Engineer: The binder is a nanobody, and the surface it covers is a helix and neighbouring loop and strand residues on a VOC family protein from a Chloroflexota bacterium.

The target is: MVLQLAKAGMDVAIVVTDAERMVGFYRDTLGLTFQRSRQTGPGGTMHLLECGDSLLKLLDPPEPPPHRHARGGTRAQTGLRYLTIHVHNIDELVARCEAAGCHFPVPLRDSTGEGRYCQIEDPEGNVVQLQQLD

The starting nanobody is: EVQLVESGGGVVQPGGSLRLSCAASGSISNPIMAAWYRQAPGKQRELVALILGSGTIDSADSVKGRFTISRVNAKDTVYLQMNSLRPEDTALYYCYMMVRSGSGYEKYWGQGTLVTVSS

Modelled complex:
Amino acid sequence: MVLQLAKAGMDVAIVVTDAERMVGFYRDTLGLTFQRSRQTGPGGTMHLLECGDSLLKLLDPPEPPPHRHARGGTRAQTGLRYLTIHVHNIDELVARCEAAGCHFPVPLRDSTGEGRYCQIEDPEGNVVQLQQLD
Amino acid sequence: EVQLVESGGGVVQPGGSLRLSCAASGSISNPIMAAWYRQAPGKQRELVALILGSGTIDSADSVKGRFTISRVNAKDTVYLQMNSLRPEDTALYYCYMMVRSGSGYEKYWGQGTLVTVSS
């Protein structure tokens, strides 16, 4: 075994243009625990949300970047295109996302070996896969 | 075929109260979510309040503390108690239910009940 983890999660950062809306989505619609905000060295703000042992970091830079990512998931461009959150309450999450008016690039499906899953877009078009094996 | 039927709408003065009811015309078993939406003239339909199968409740900021969604489990009836009504609450109010069906969901809408808040 080569890799020796210090924690059982991986942290992910998303650069945002509307931090209030993005924090609201992950905290209130998806139910991630808001941990804290902190200033970054260049003068931006980073908002930290807990997803189990992982952190989702929403980085609000002091200057908006000149380019936005392409929407459209895996067919739009290369790079990181979605993250998966494994859950026990996918029906309730789907219902909350529907009530919030979220776009579902992949509607809820049931697939042998993969359980039930769907893909949603956050307010800035990043794709989150929700998945439930049990 | 299942249809949702709303009742309880009407005309009320500002500060008044109304209670909306929603009943299914057939059997709906264990909805994952029930909700109330509203649409004012010239505006888009918006979520007012929801109740999940777990009993978890959420509501729009504009109605928090004034409107309460509830459900009577034995009758599959959903209510919206509306207190401290304001003119901006004037709208057509729709009941919505989401029910698991096979690998997907069935989604039911009511016809709407009109609420008018005016002096």

Analyst: Numbering is sequential along each chain, with no antibody scheme. Every structure and effect here comes from computational prediction, not measurement. The target's helix presents acidic Asp91, Glu92 and Glu98, basic Arg96, and nonpolar Val94, Ala95 and Ala99. Leu108, Asp110 and Arg116 lie nearby.

Engineer: The first mutant carries S54T, Y96K and Y105R. The binder's Ser54, in CDR2, hydrogen-bonds to the target's Glu92. In CDR3, Tyr96 grazes Glu98, while Tyr105 hydrogen-bonds to Asp91 and packs against Asp91, Val94 and Leu108. How would you characterise the outcome?

Analyst: Predicted binding is severely impaired, and no reliable pose emerges. Arginine may suit the greasy Val94 and Leu108 poorly, though any of the three mutations could contribute.

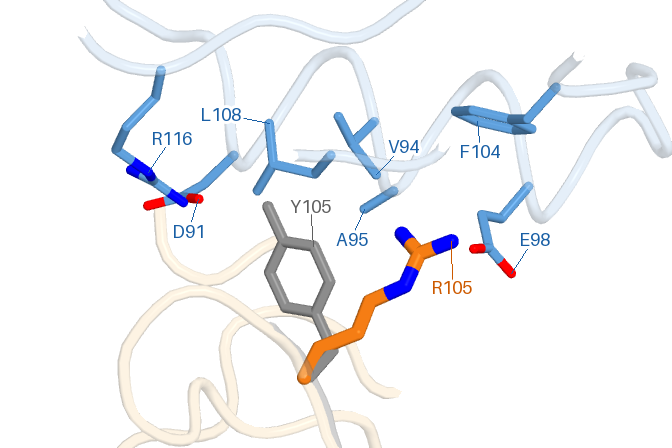
Y105R is overlaid on the earlier pose near the target's Asp91, Val94 and Leu108, with the old side chain gray, the new one orange and target residues blue. These views use one predicted model apiece and draw its polar contacts as dashes; the text counts only contacts that most of the models share.

Engineer: Take D58M, R100N and Y105D. Besides Tyr105, these replace CDR2's Asp58, salt-bridged to the target's Arg96, and CDR3's Arg100, which bridges to Asp91 and rests against the like-charged Arg116. Up, down or flat?

Analyst: Far down in the prediction, with no dependable placement. Two ion pairs are removed and an acid is introduced near Asp91, plausibly repelling it.

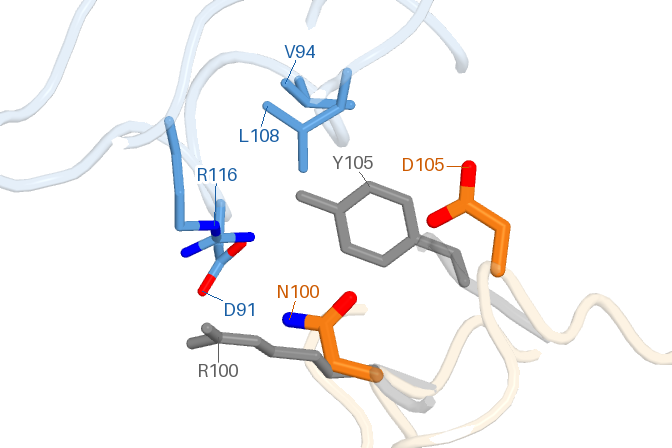
Y105D and R100N are overlaid on the earlier pose near the target's Asp91, Leu108 and Arg116.

Engineer: Would you expect S54R, S103D, Y105M and K107R to loosen the hold? Ser54 and Tyr105 change again. In CDR3, Ser103 brushes the target's Leu108 and Asp110, and Lys107 pairs with Glu98.

Analyst: Yes, the modelled hold loosens greatly, and the pose is uncertain. Like charges may be responsible, with Asp103 near the target's Asp110 and Arg54 near its Arg96.

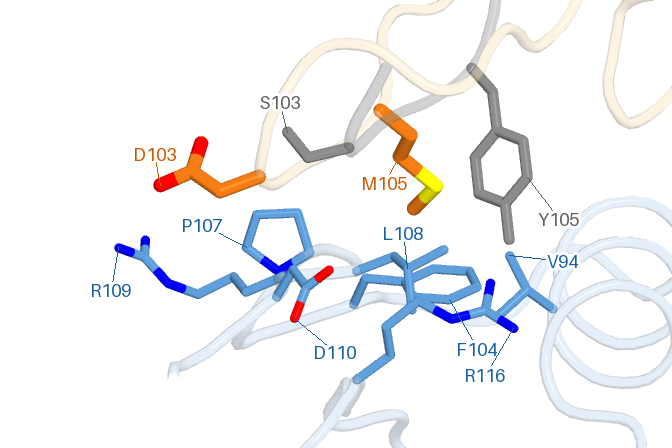
Y105M and S103D are shown with the target's Val94, Leu108 and Asp110.

Engineer: Is the mutant with L50W and Y105Q a stronger binder? CDR2's Leu50 only skims the target's Ala99, while Tyr105 covers Val94 and Leu108.

Analyst: No, it is predicted to be much weaker, without a trustworthy pose. Tryptophan may be too bulky, and glutamine offers that patch less nonpolar surface.

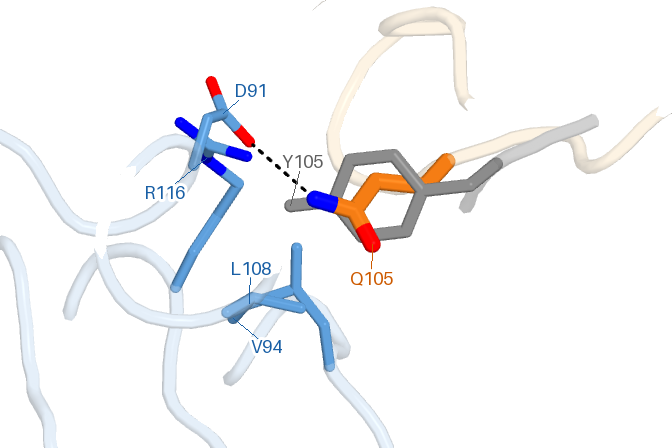
Y105Q is shown with the target's Asp91, Val94 and Leu108.

Engineer: Is the binder improved by I32L, S54T, R100S and Y105K? Ile32, in CDR1, leans on the target's Asp91, as Tyr105 does. Arg100 pairs with that acid, and Ser54 bonds to Glu92.

Analyst: It appears not; computed binding worsens sharply and no convincing complex forms. Altering three of Asp91's partners at once may unseat the binder.

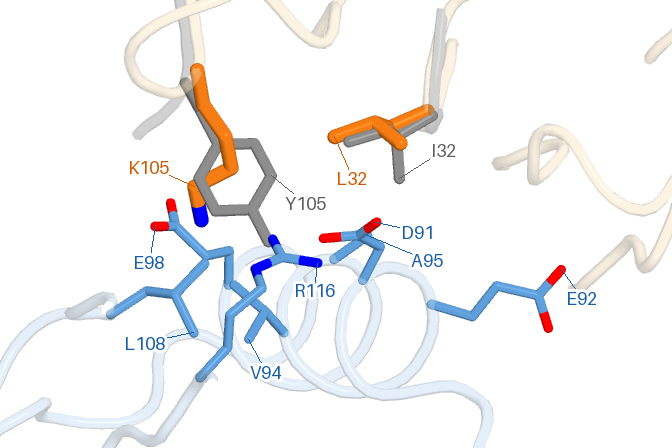
Y105K and I32L are overlaid on the earlier pose near the target's Asp91, Val94 and Leu108.

Engineer: What is the outcome of I32P, L52Y and R100N? Ile32 and Arg100 both meet the target's Asp91, and CDR2's Leu52 lies against Glu92 and Arg96.

Analyst: Impaired binding is predicted. Pro32 still touches Asp91, Tyr52 adds Ala95, and Ser103 reaches the target's Arg109. However, Asn100 scarcely meets Asp91, and the binder's Met33 leaves Ala95. The lost salt bridge is a likely cost.

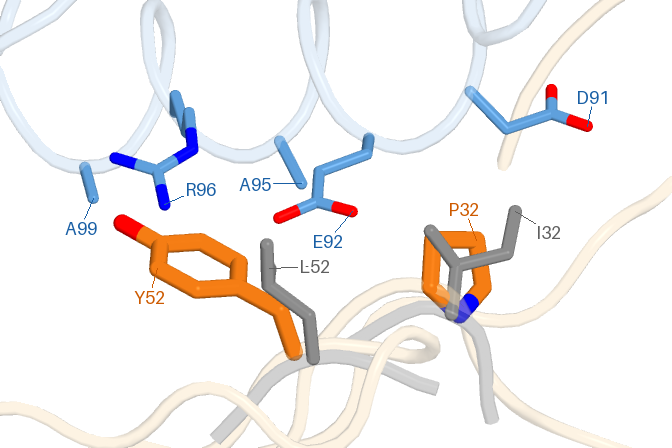
L52Y and I32P are shown with the target's Asp91, Glu92, Ala95 and Arg96.

Engineer: Consider S103M and K107R, where Ser103 grazes the target's Leu108 and Asp110 and Lys107 bridges to Glu98. Up, down or flat?

Analyst: Up, by prediction, so this replaces the starting design as the current lead. Met103 packs against Asp110, Arg107 keeps the Glu98 bridge, and Ile32 gains Glu92. A longer side chain at 103 probably fills a gap, but the two mutations' shares are unknown.

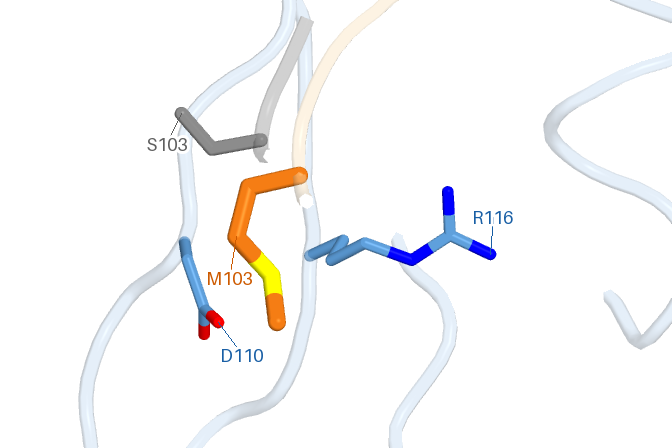
S103M is shown with the target's Asp110 and Arg116.

Engineer: Would R100G and Y105L loosen the current lead's hold? Both old side chains make polar bonds to the target's Asp91, and Tyr105 also covers Val94 and Leu108.

Analyst: Yes, the predicted hold is far looser. Gly100 makes no lasting contact and Leu105 keeps only Leu108. Met103 leaves Asp110, although the binder's Met98 gains Glu98. Losing both bonds to Asp91 may destabilise CDR3's placement.

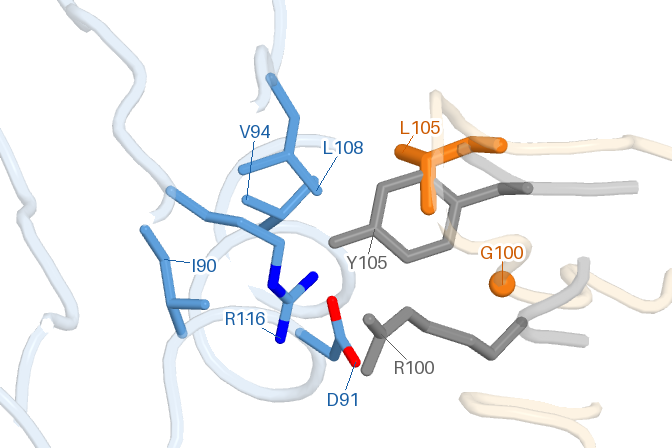
Y105L and R100G are shown with the target's Asp91, Val94 and Leu108.

Engineer: Do I32L, R100T, M103F and Y105F make a stronger binder? Ile32 touches the target's Asp91 and Glu92, Arg100 and Tyr105 bond to Asp91, and Met103 rests on Asp110.

Analyst: No, a much weaker one in the model, and the pose shifts. Leu32 meets Asp91, Val94 and Leu108, while Phe105 meets the target's Val94, Phe104, Pro107 and Leu108. Thr100 only brushes Leu108, Phe103 has no stable partner, and Ser54's bonds to Glu92 vanish. The new packing apparently cannot replace the polar anchors.

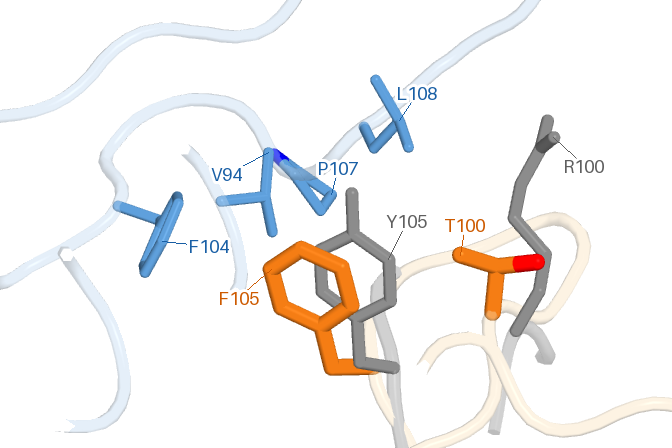
Y105F and R100T are shown near the target's Val94, Phe104, Pro107 and Leu108, with the old binder overlaid on the new pose.

Engineer: Is the current lead improved by L50I, S54P and Y105F? Leu50 skims the target's Ala99, Ser54 bonds to Glu92 through backbone and side chain, and Tyr105 bonds to Asp91.

Analyst: It appears not; predicted binding falls steeply, leaving no credible pose. Proline lacks both serine's hydroxyl and its backbone NH, and phenylalanine lacks tyrosine's hydroxyl, so bonds to both acids are probably lost.

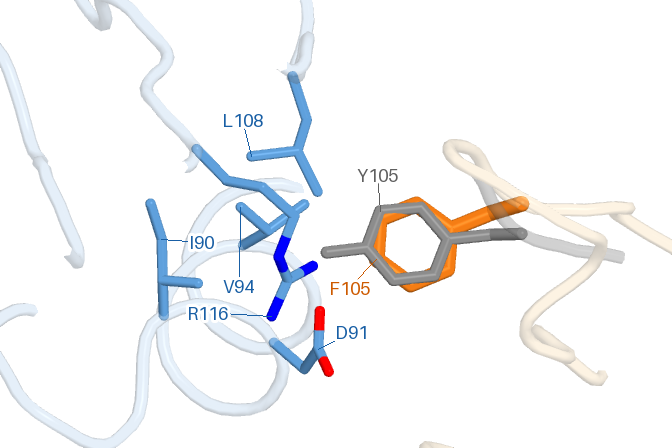
Y105F is shown with the target's Asp91, Val94 and Leu108.

Engineer: How would you characterise G53Y with S54P? The binder's Gly53 and Ser54 both hydrogen-bond to the target's Glu92.

Analyst: Modelled binding is badly impaired. Neither new residue keeps a steady contact, and Ile32 also loses Glu92. That suggests this part of CDR2 needs to fit closely around the acid.

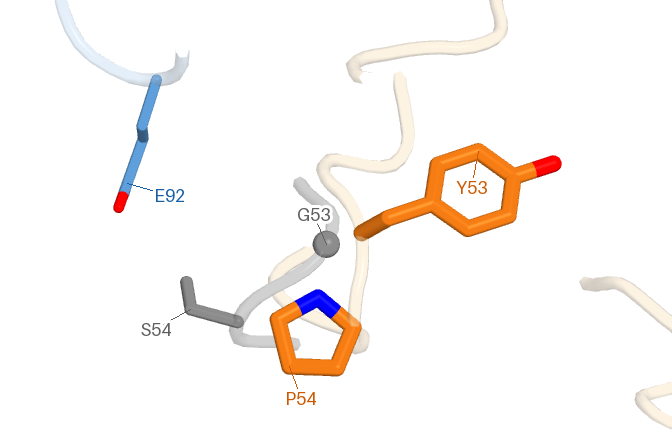
S54P and G53Y are shown with the target's Glu92.

Engineer: Take G53S, M103R and Y105L. Gly53's backbone bonds to the target's Glu92, Met103 lies on Asp110, and Tyr105 spans Asp91, Val94 and Leu108. Up, down or flat?

Analyst: Predicted binding goes up, and this becomes the current lead. Ser53 adds a side-chain bond to Glu92. Arg103 salt-bridges to Asp110, packs against it and Arg116, and makes a backbone hydrogen bond with Arg116. Leu105 gives up the hydrogen bond but keeps all three packing partners. The added polar bonds probably help. Leucine is evidently tolerated here, which casts suspicion on R100G in the earlier pairing.

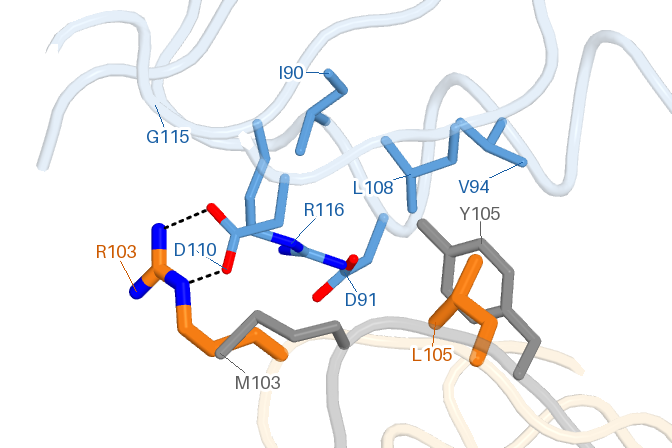
Y105L and M103R are shown with the target's Asp91, Val94, Leu108, Asp110 and Arg116.

Engineer: Would M33V, R100Y and R103K loosen the hold? CDR1's Met33 covers the target's Ala95 and Ala99, while Arg100 and Arg103 pair with Asp91 and Asp110.

Analyst: Yes, it is expected to loosen drastically, with no reliable pose. Valine may fall short of the alanines, and tyrosine cannot form a salt bridge. Lysine keeps the charge, but its own effect is hidden.

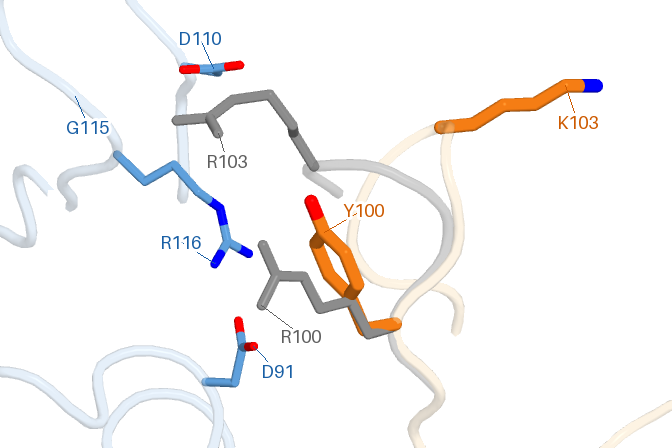
R100Y and R103K are overlaid on the earlier pose near the target's Asp91, Asp110 and Arg116.

Engineer: Is the mutant with I32R, M98K, R100K and R103Q stronger? Ile32 touches the target's Asp91 and Glu92, CDR3's Met98 sits on Ala95, and the arginines bridge to Asp91 and Asp110.

Analyst: No, it is computed to be far weaker, and its placement is unresolved. Lys98 may bury a charge against Ala95, and Gln103 cannot form an ion pair with Asp110.

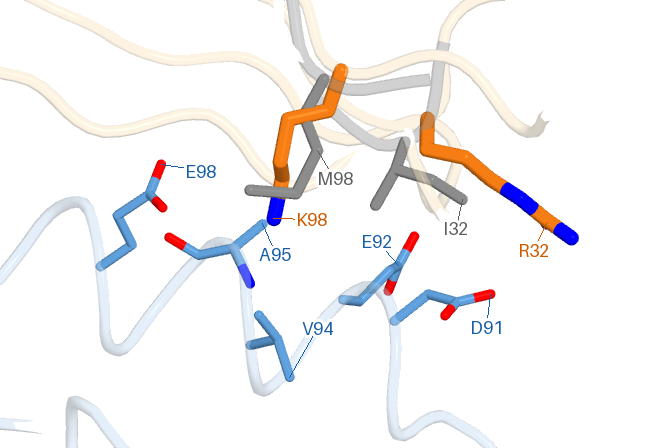
M98K and I32R are overlaid on the earlier pose near the target's Asp91, Glu92 and Ala95.

Engineer: Is the current lead improved by L50A, L52I, S54D and G104K? Leu50 grazes the target's Ala99, Leu52 lies against Glu92 and Arg96, Ser54 bonds to Glu92, and CDR3's Gly104 brushes Arg116.

Analyst: It appears so in the prediction, and these mutations are kept. Ile52 adds Ala95. Asp54 trades its hydrogen bonds to Glu92 for packing and salt-bridges to Arg96, which the binder's Thr56 now also bonds to. Ser53 loses its backbone bond, Ala50 still grazes Ala99, and Lys104 has no steady partner. Better engagement of Arg96 is a plausible reason, though no mutation is isolated.

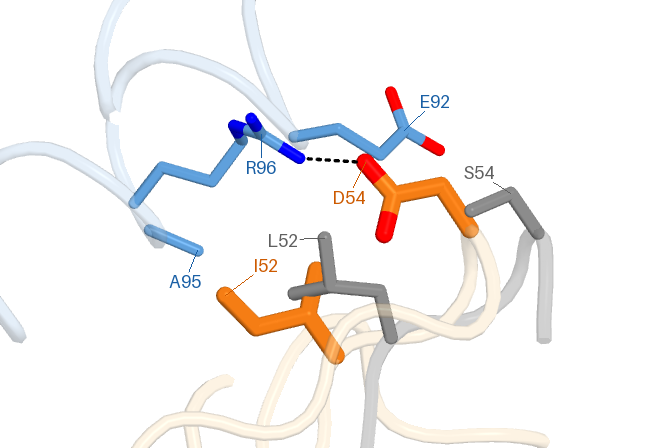
L52I and S54D are shown with the target's Glu92, Ala95 and Arg96.

Engineer: Which design is best overall?

Analyst: That last mutant, predicted to bind far better than the start, with a confidently modelled interface. It carries L50A, L52I, G53S, S54D, S103R, G104K, Y105L and K107R.

Its sequence is: EVQLVESGGGVVQPGGSLRLSCAASGSISNPIMAAWYRQAPGKQRELVAAIISDGTIDSADSVKGRFTISRVNAKDTVYLQMNSLRPEDTALYYCYMMVRSGRKLERYWGQGTLVTVSS

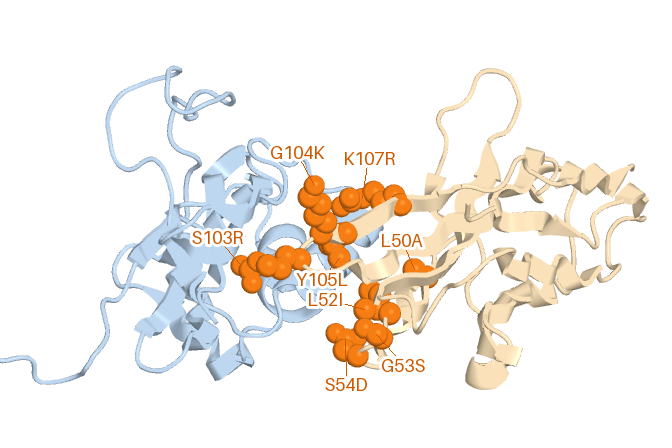
The whole final complex is shown with the target pale blue, the binder pale orange and side chains that differ from the start as orange spheres.

Engineer: What does this target want from a binder?

Analyst: The predictions favor matched charges around a nonpolar centre. The binder's Arg100 pairs with the target's Asp91 and Glu92, Arg103 with Asp110, and Arg107 with Glu98. In CDR2, a small hydrogen-bonding Ser53 suits Glu92, while Asp54 and Thr56 engage Arg96. Nonpolar Met33, Ile52 and Met98 cover the target's Ala95, and Leu105 covers Val94 and Leu108.

The predictions argue against replacing Arg100, since every such mutant fares worse, even with lysine. They also disfavor charged or strongly polar residues at 105, proline at 54 and bulk at 50 or 53. All of these appear alongside other mutations, so each warning remains an inference.